# Substitutions in a nanobody designed against the immunity repressor

Target, the immunity repressor: MTSRPTPSFAAWLTGEMRRVGYDPAERGGAARFARDTELNPAILSRLLRDKGTADIQTCRVLARRLGHTVPQVLAAAGLIAPDEADASPEPREYSRREHIAALVGDDPDAQEAVIALLRALKKWAS

Starting nanobody (VHH), numbered sequentially along the chain: QVQLVESGGGLVQAGGSLRLSCTASGRTFSLLTMAWFRQAPGKEREFLATVYWDDGEAYYMDSVKGRFTISRDKGKNTVYLQMDSLKPEDTAVYYCTARSYSRPGKEYWGQGTQVTVSS

Predicted structure:
């Protein structure tokens, strides 16, 4: 499978920051992002120039603020393989919810009612 | 695949309030975040607010802090945007978006709902 070249972490981070209203190319854009996320501005500036590696706490902040999981940020930074970042959330929970949706449809009230019943009967492990 | 449908837009007087809703359907049990954007004519799309699906933590742009509130109801697969103290500059098409664990990097978009604030 041919693939598009993976963007550098700085390129990826720039795109994600722009998505949420912080353009690093605009005067003050990166500084506003650092302020609003409480990231060290010098660390952010280096990351936006591909001049360093985000530590785990920085990855947690970025993931939360930009709407990704921490493994997704690590993969964007080249610290893990993309397929390692694609590990699903707890498969048992998703499988049970998919099964309930197949039985009662996409109605969230109906789905939650079944889940509540299962919990009351001690048949729902969370 | 997640489908998003916005509602609640309309015409409102300056100083008024409006509540937008966005209902997600499809594979919604893997939602990570939902967010609101808007786009006024001739302007770039603007991020407004986001909410995490698991615990309801929310983030807002400064331009709407204190006036807009994002919230979600997991039981109804719905995110809301409560807009108070509306101003004519809030006139825009408002879009709902979502990201999910099951499709990393994919962002789902609704069709948008028009909000018009008259002076």
């Amino acid at each position: 499978m041919t693939s598009r070249p993976t963007p550098s972490f700085a390129a990826w981070l720039t795109g994600e920051m722009r998505r949420v209203g912080y353009d690093p190319a605009e005067r003050g854009g990166a500084a506003r992002f650092a302020r609003d996320t409480e990231l060290n501005p010098a660390i952010l500036s280096r990351l936006l120039r591909d001049k360093g590696t985000a530590d785990i706490q920085t990855c947690r902040v970025l993931a939360r603020r930009l709407g990704h999981t921490v493994p997704q940020v690590l993969a964007a930074a080249g610290l893990i393989a993309p397929d390692e970042a694609d590990a699903s959330p707890e498969p048992r929970e998703y499988s049970r919810r998919e099964h309930i949706a197949a039985l009662v449809g996409d109605d969230p009230d109906a789905q939650e009612a079944v889940i509540a019943l299962l919990r009351a009967l001690k048949k729902w492990a969370s | 695949q997640v489908q998003l449908v916005e509602s609640g837009g309309g015409l409102v007087q300056a100083g008024g309030s409006l509540r937008l809703s966005c209902t997600a359907s499809g594979r919604t049990f893997s939602l990570l975040t939902m967010a609101w954007f808007r786009q006024a004519p001739g302007k770039e799309r603007e991020f407004l607010a986001t909410v995490y699906w698991d615990d309801g933590e929310a983030y807002y742009m400064d331009s709407v802090k204190g006036r807009f509130t994002i919230s979600r109801d997991k039981g109804k697969n719905t995110v809301y945007l409560q807009m108070d103290s509306l101003k004519p500059e809030d006139t825009a098409v408002y879009y709902c978006t979502a990201r999910s664990y099951s499709r990393p990097g994919k962002e789902y978009w609704g069709q948008g709902t028009q909000v018009t604030v008259s002076s």

All structures and binding outcomes described here are computed predictions, not measurements.

## 1. T33S

With T33S, predicted binding suffers. The binder's Thr33, in CDR1, only grazes target Gly67, and the serine design cannot be placed reliably on the target. So faint a contact does not explain the decline, although the lost methyl group may help support the loop.

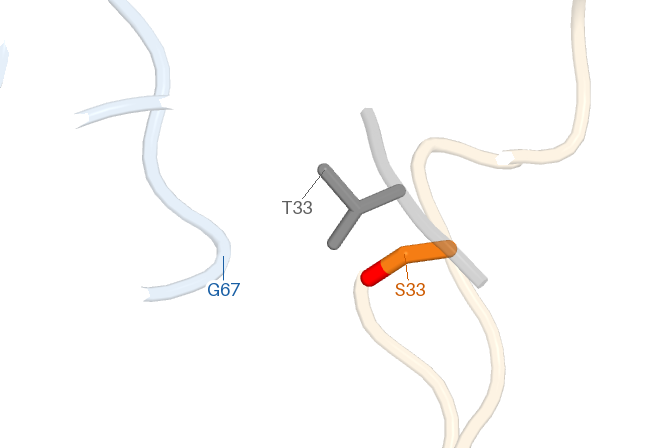
T33S beside target Gly67, with the old side chain in gray, the new one in orange and target residues in blue. Here and below, any dashes link polar atoms that lie close in one sampled model; only those that persist from model to model count as bonds in the text.

## 2. F29K and E107Y

F29K with E107Y brings a large decline in predicted affinity. The binder's Phe29, in CDR1, rests against target Tyr94 and Arg97, while its Glu107, in CDR3, lies against target Arg19 and forms a salt bridge with it. No dependable binding mode emerges after the substitutions. Losing either the aromatic contact or the charge pair could be responsible.

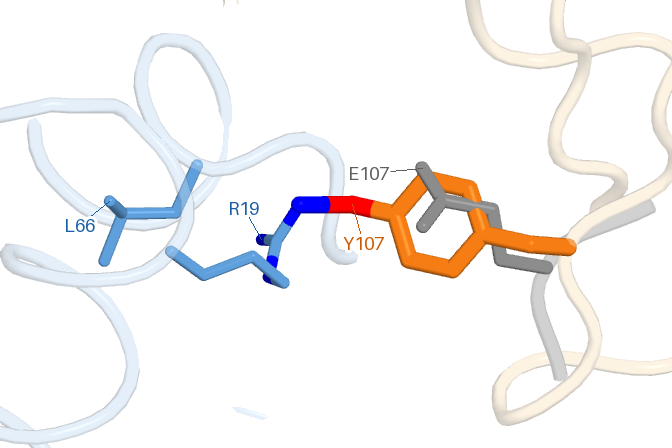
E107Y with target Arg19 and Leu66.

## 3. T33F

The T33F variant loses much of its predicted affinity. The light touch of binder Thr33 on target Gly67 gives way to an uncertain placement of the whole nanobody. A phenyl ring is probably too bulky for a position so near the target backbone.

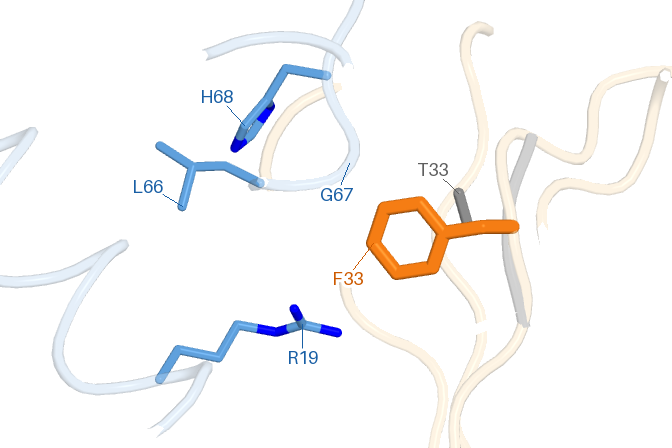
T33F with target Arg19, Leu66, Gly67 and His68.

## 4. R99Y

On substituting R99Y, modelled binding suffers severely. The binder's Arg99, in CDR3, forms a salt bridge with target Glu16 and hydrogen bonds to His68 and the Leu66 backbone. It also lies against His68 and Arg19, despite sharing the latter's charge. The tyrosine design has no well-defined position on the target, plausibly because a neutral ring cannot reproduce this polar network.

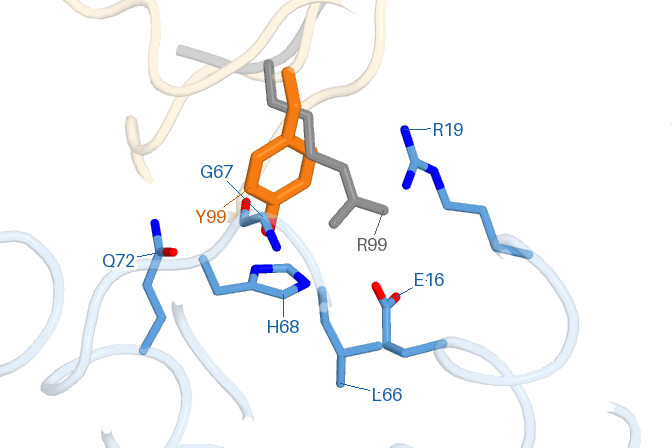
R99Y with target Glu16, Arg19, Leu66 and His68.

## 5. L32Y and Y59D

Computed affinity with L32Y and Y59D falls far below that of the working design. The binder's Leu32, in CDR1, contacts target His68, and its Tyr59, in CDR2, lies along target Arg64 and Arg65. The altered nanobody cannot be docked with any certainty. Crowding at position 32 and loss of the ring at position 59 are both possible causes.

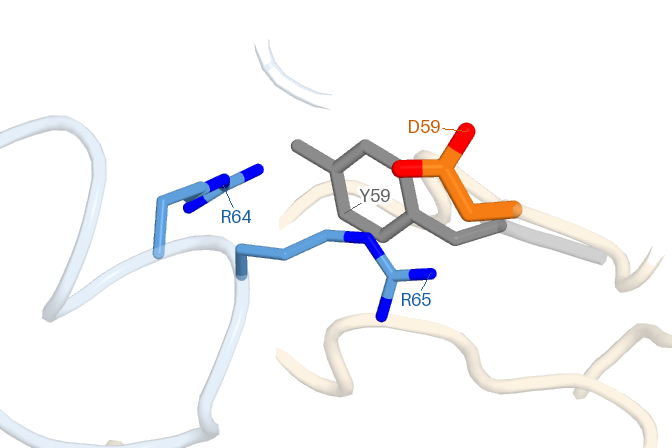
Y59D with target Arg64 and Arg65.

## 6. T33Y

The T33Y variant is predicted to bind much more weakly. As with phenylalanine, the model finds no reliable complex in which to follow the contact with target Gly67. Since serine also fares worse, binder position 33 appears to suit the compact, branched shape of threonine.

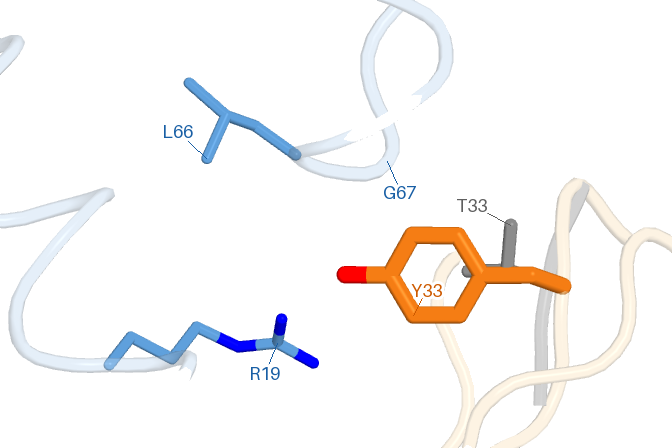
T33Y with target Arg19, Leu66 and Gly67.

## 7. Y101R

With Y101R, predicted binding improves. Tyrosine and arginine at this CDR3 position both rest against target Thr69, but the nanobody shifts on the target. Binder Asp54 loses its salt bridge with target Arg64, and binder Glu107 no longer nestles against target Arg19, though their charge pairing persists. These contacts do not account for the gain; the flexible arginine may permit a better overall fit. Y101R enters the working design.

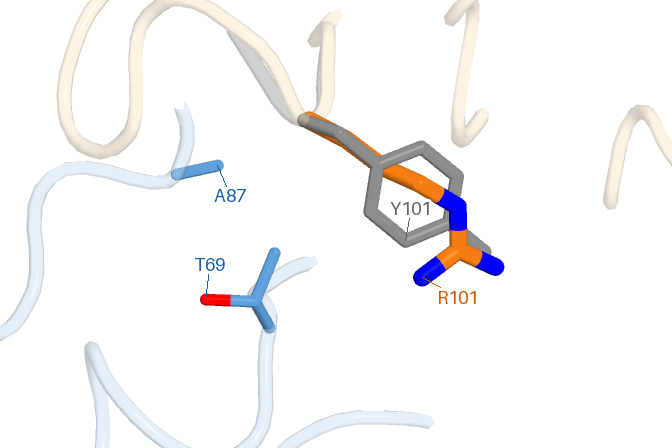
Y101R with target Thr69 and Ala87.

## 8. R99Q

R99Q produces a steep decline in predicted affinity. In the working design, binder Arg99 holds its contacts with target Glu16, Arg19, Leu66 and His68, and also hydrogen bonds to the Gly67 backbone. With glutamine, the binding mode becomes uncertain. An amide can donate hydrogen bonds, but it probably lacks the reach and charge this site requires.

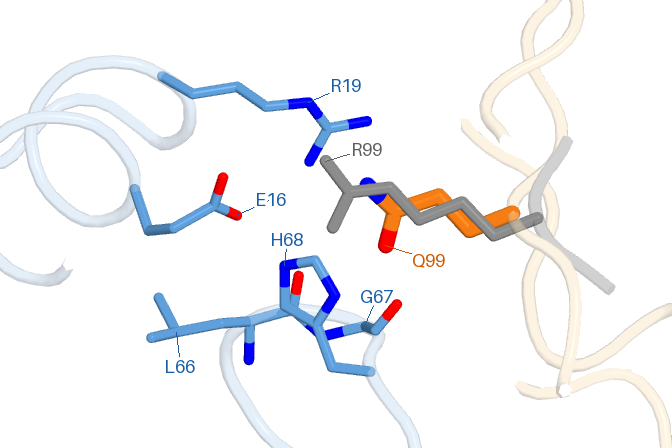
R99Q with target Glu16, Arg19, Leu66, Gly67 and His68.

## 9. Y52R

The Y52R variant gains predicted affinity. In the working design, the binder's Tyr52, in CDR2, simply leans on target Arg64. Arginine keeps this contact and adds hydrogen bonds to the backbone of target Ala63 and His68. Elsewhere, binder Thr33 settles against target Gly67, and framework Met61 meets target Tyr22. These additions appear to outweigh the positive charge placed near Arg64, which the acidic residues of CDR2 may partly offset. Y52R is carried forward.

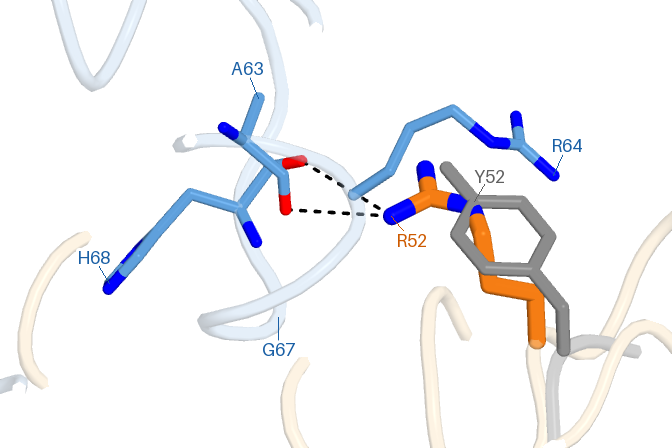
Y52R with target Ala63, Arg64, Gly67 and His68.

## 10. Y59E

For Y59E, computed binding suffers badly. The ring of binder Tyr59 covers target Arg64 and Arg65, whereas the glutamate design yields no trustworthy arrangement. An acid might seem a natural partner for these arginines. This result, consistent with the earlier design containing Y59D, suggests that a broad aromatic face matters more here than opposite charge.

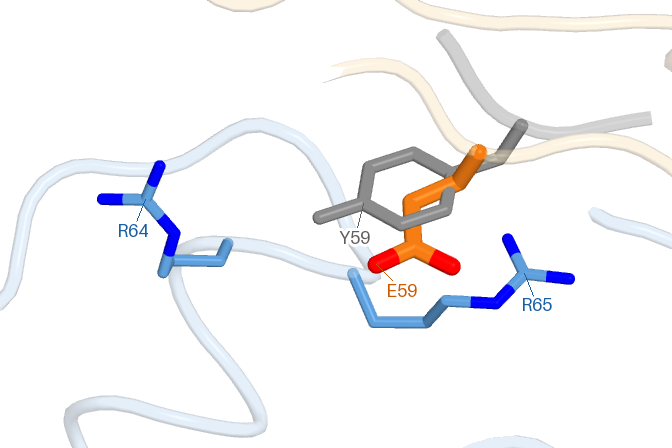
Y59E with target Arg64 and Arg65.

## 11. R99N

Predicted affinity with R99N drops far below that of the working design. Asparagine is too short to be likely to span target Glu16, Leu66 and His68 as binder Arg99 does, and the nanobody's position is again unresolved. Tyrosine, glutamine and asparagine all lack a positive charge, which points to the guanidinium group as an anchor.

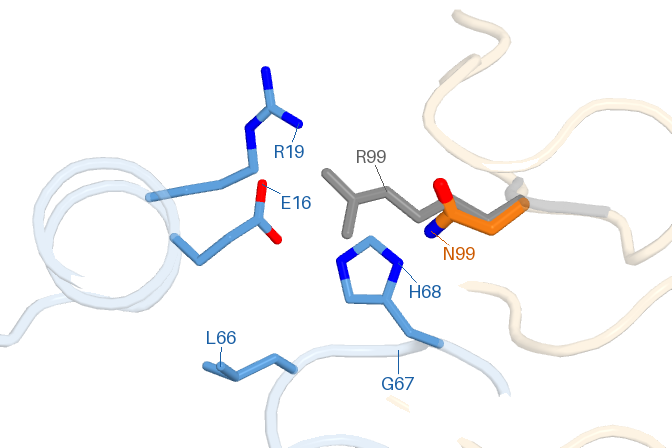
R99N with target Glu16, Arg19, Leu66 and His68.

## 12. D55Y

The D55Y variant suffers a large loss of modelled affinity. The binder's Asp55, in CDR2, forms a salt bridge with target Arg64, while tyrosine merely brushes target Arg64 and Asp109. Binder Arg52 also ceases to sit close to the charge of Arg64. Any relief from that repulsion seems too small to make up for the lost salt bridge.

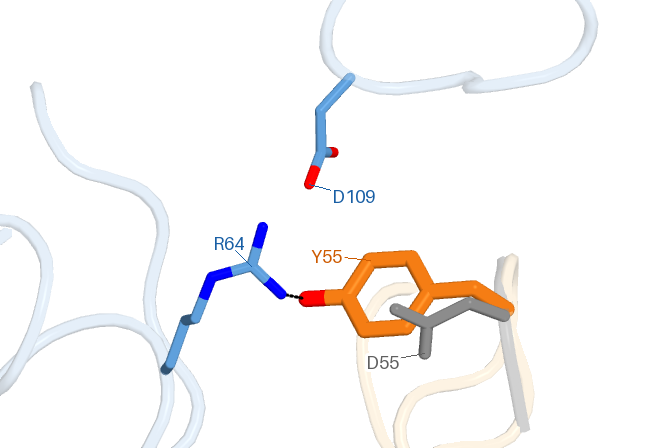
D55Y with target Arg64 and Asp109.

## 13. E57K and P104I

With E57K and P104I together, predicted binding deteriorates sharply. Originally, the binder's Glu57, in CDR2, pairs with target Arg64, and its Pro104, in CDR3, contacts target Gln72 and Asp86. The variant binds in a different orientation. Lys57 forms salt bridges with target Asp23 and Glu26, while Ile104 lies against target Asp36 and Arg65, hydrogen bonding to the latter through its backbone. Charge reversal beside Arg64 or a reshaped CDR3 could each disfavor the original arrangement.

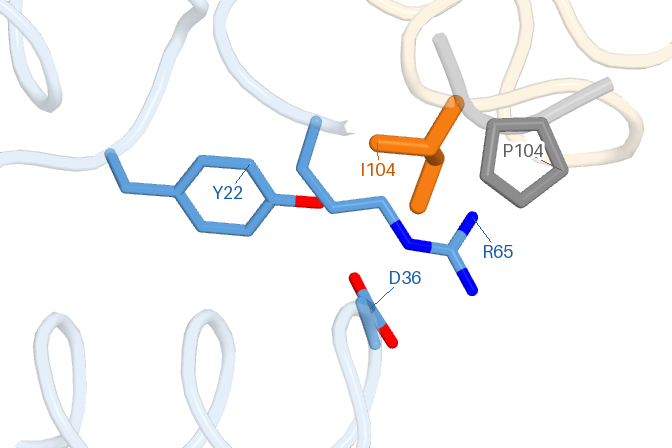
P104I with target Tyr22, Asp36 and Arg65.

## 14. Y59W and E107D

Y59W with E107D improves computed affinity over the working design. Binder Trp59 lies against target Arg64 and Arg65, as tyrosine does, and its larger ring may offer them more surface for cation–π contact. Binder Asp107 keeps the salt bridge with target Arg19, without the side-on contact that the longer glutamate makes in the working design. Neither substitution is tested alone, so the gain belongs to the pair, and both are retained.

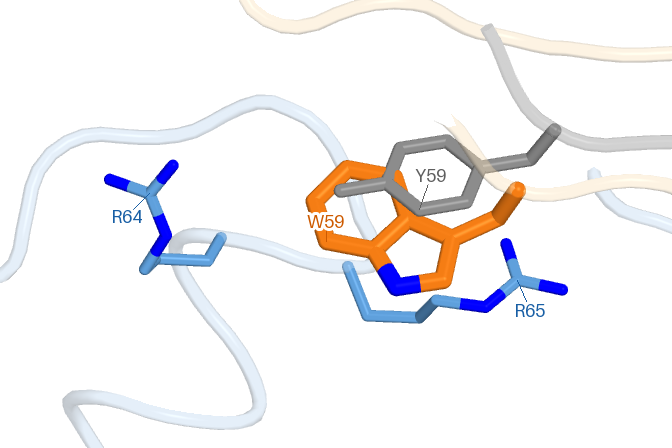
Y59W with target Arg64 and Arg65.

## 15. D54E

The D54E variant keeps about the same predicted affinity. By now the binder's Asp54, in CDR2, only skims target Arg64, and glutamate makes no consistent target contact. A salt bridge appears between binder framework Asp62 and target Arg35, without evident benefit. Position 54 seems peripheral in this arrangement, and the working design retains aspartate.

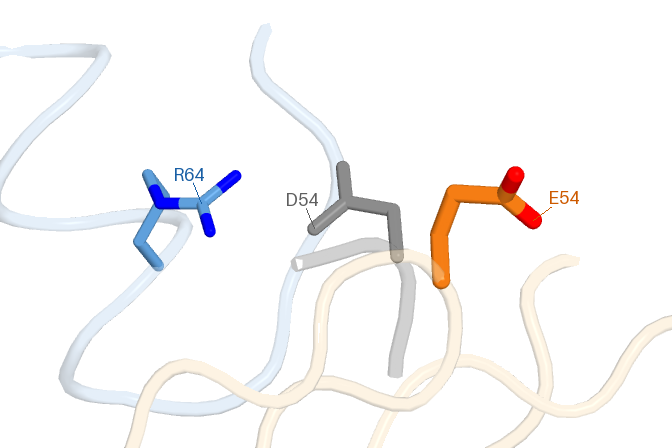
D54E with target Arg64.

## 16. E57D

With E57D, modelled binding is essentially unaffected. Binder Glu57 forms a salt bridge with target Arg64, and aspartate engages both Arg64 and Arg65. Binder Trp59 gains a contact with target Thr37, but binder Thr33 and Met61 lose theirs with target Gly67 and Gly21, respectively. The gains and losses may roughly cancel, and Glu57 stays.

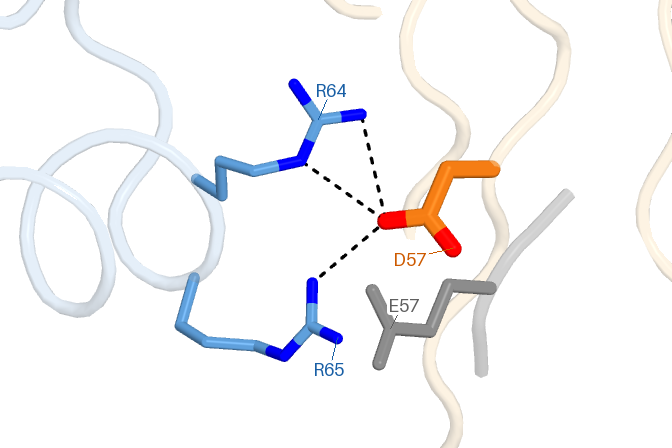
E57D with target Arg64 and Arg65.

## Final design and target preferences

The best design overall is design 14, which carries Y52R, Y59W, Y101R and E107D. It is predicted to bind far better than the starting nanobody, and its interface is modelled with confidence.

Final sequence: QVQLVESGGGLVQAGGSLRLSCTASGRTFSLLTMAWFRQAPGKEREFLATVRWDDGEAWYMDSVKGRFTISRDKGKNTVYLQMDSLKPEDTAVYYCTARSRSRPGKDYWGQGTQVTVSS

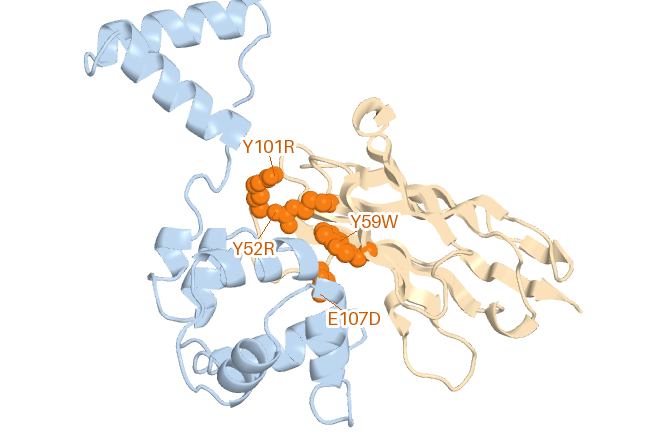
The final complex, with the target in pale blue, the binder in pale orange and side chains that differ from the start as orange spheres.

The predictions favor a long, positively charged anchor at binder position 99, where arginine links target Glu16, His68 and the Leu66 backbone. Around the helical Arg64 and Arg65 of the target, they favor a division of roles within CDR2: aspartate at 55 and either acid at 57 for salt bridges, an aromatic ring at 59 for surface contact, and arginine at 52 for hydrogen bonds to the neighboring backbone.

Along the target loop from Gly67 to Thr69, the preferred binder residues are threonine at 33 and arginine at 101, with Leu32 alongside. An acid at binder position 107 pairs with target Arg19. The binder's framework residues Phe37, Phe47 and Met61 cover the target from Arg19 to Tyr22, although their importance is untested.

The predictions argue against neutral replacements for binder Arg99, serine or aromatic rings at 33, tyrosine at 55 and an acid in place of the ring at 59. F29K with E107Y, L32Y with Y59D, and E57K with P104I are disfavored as pairs.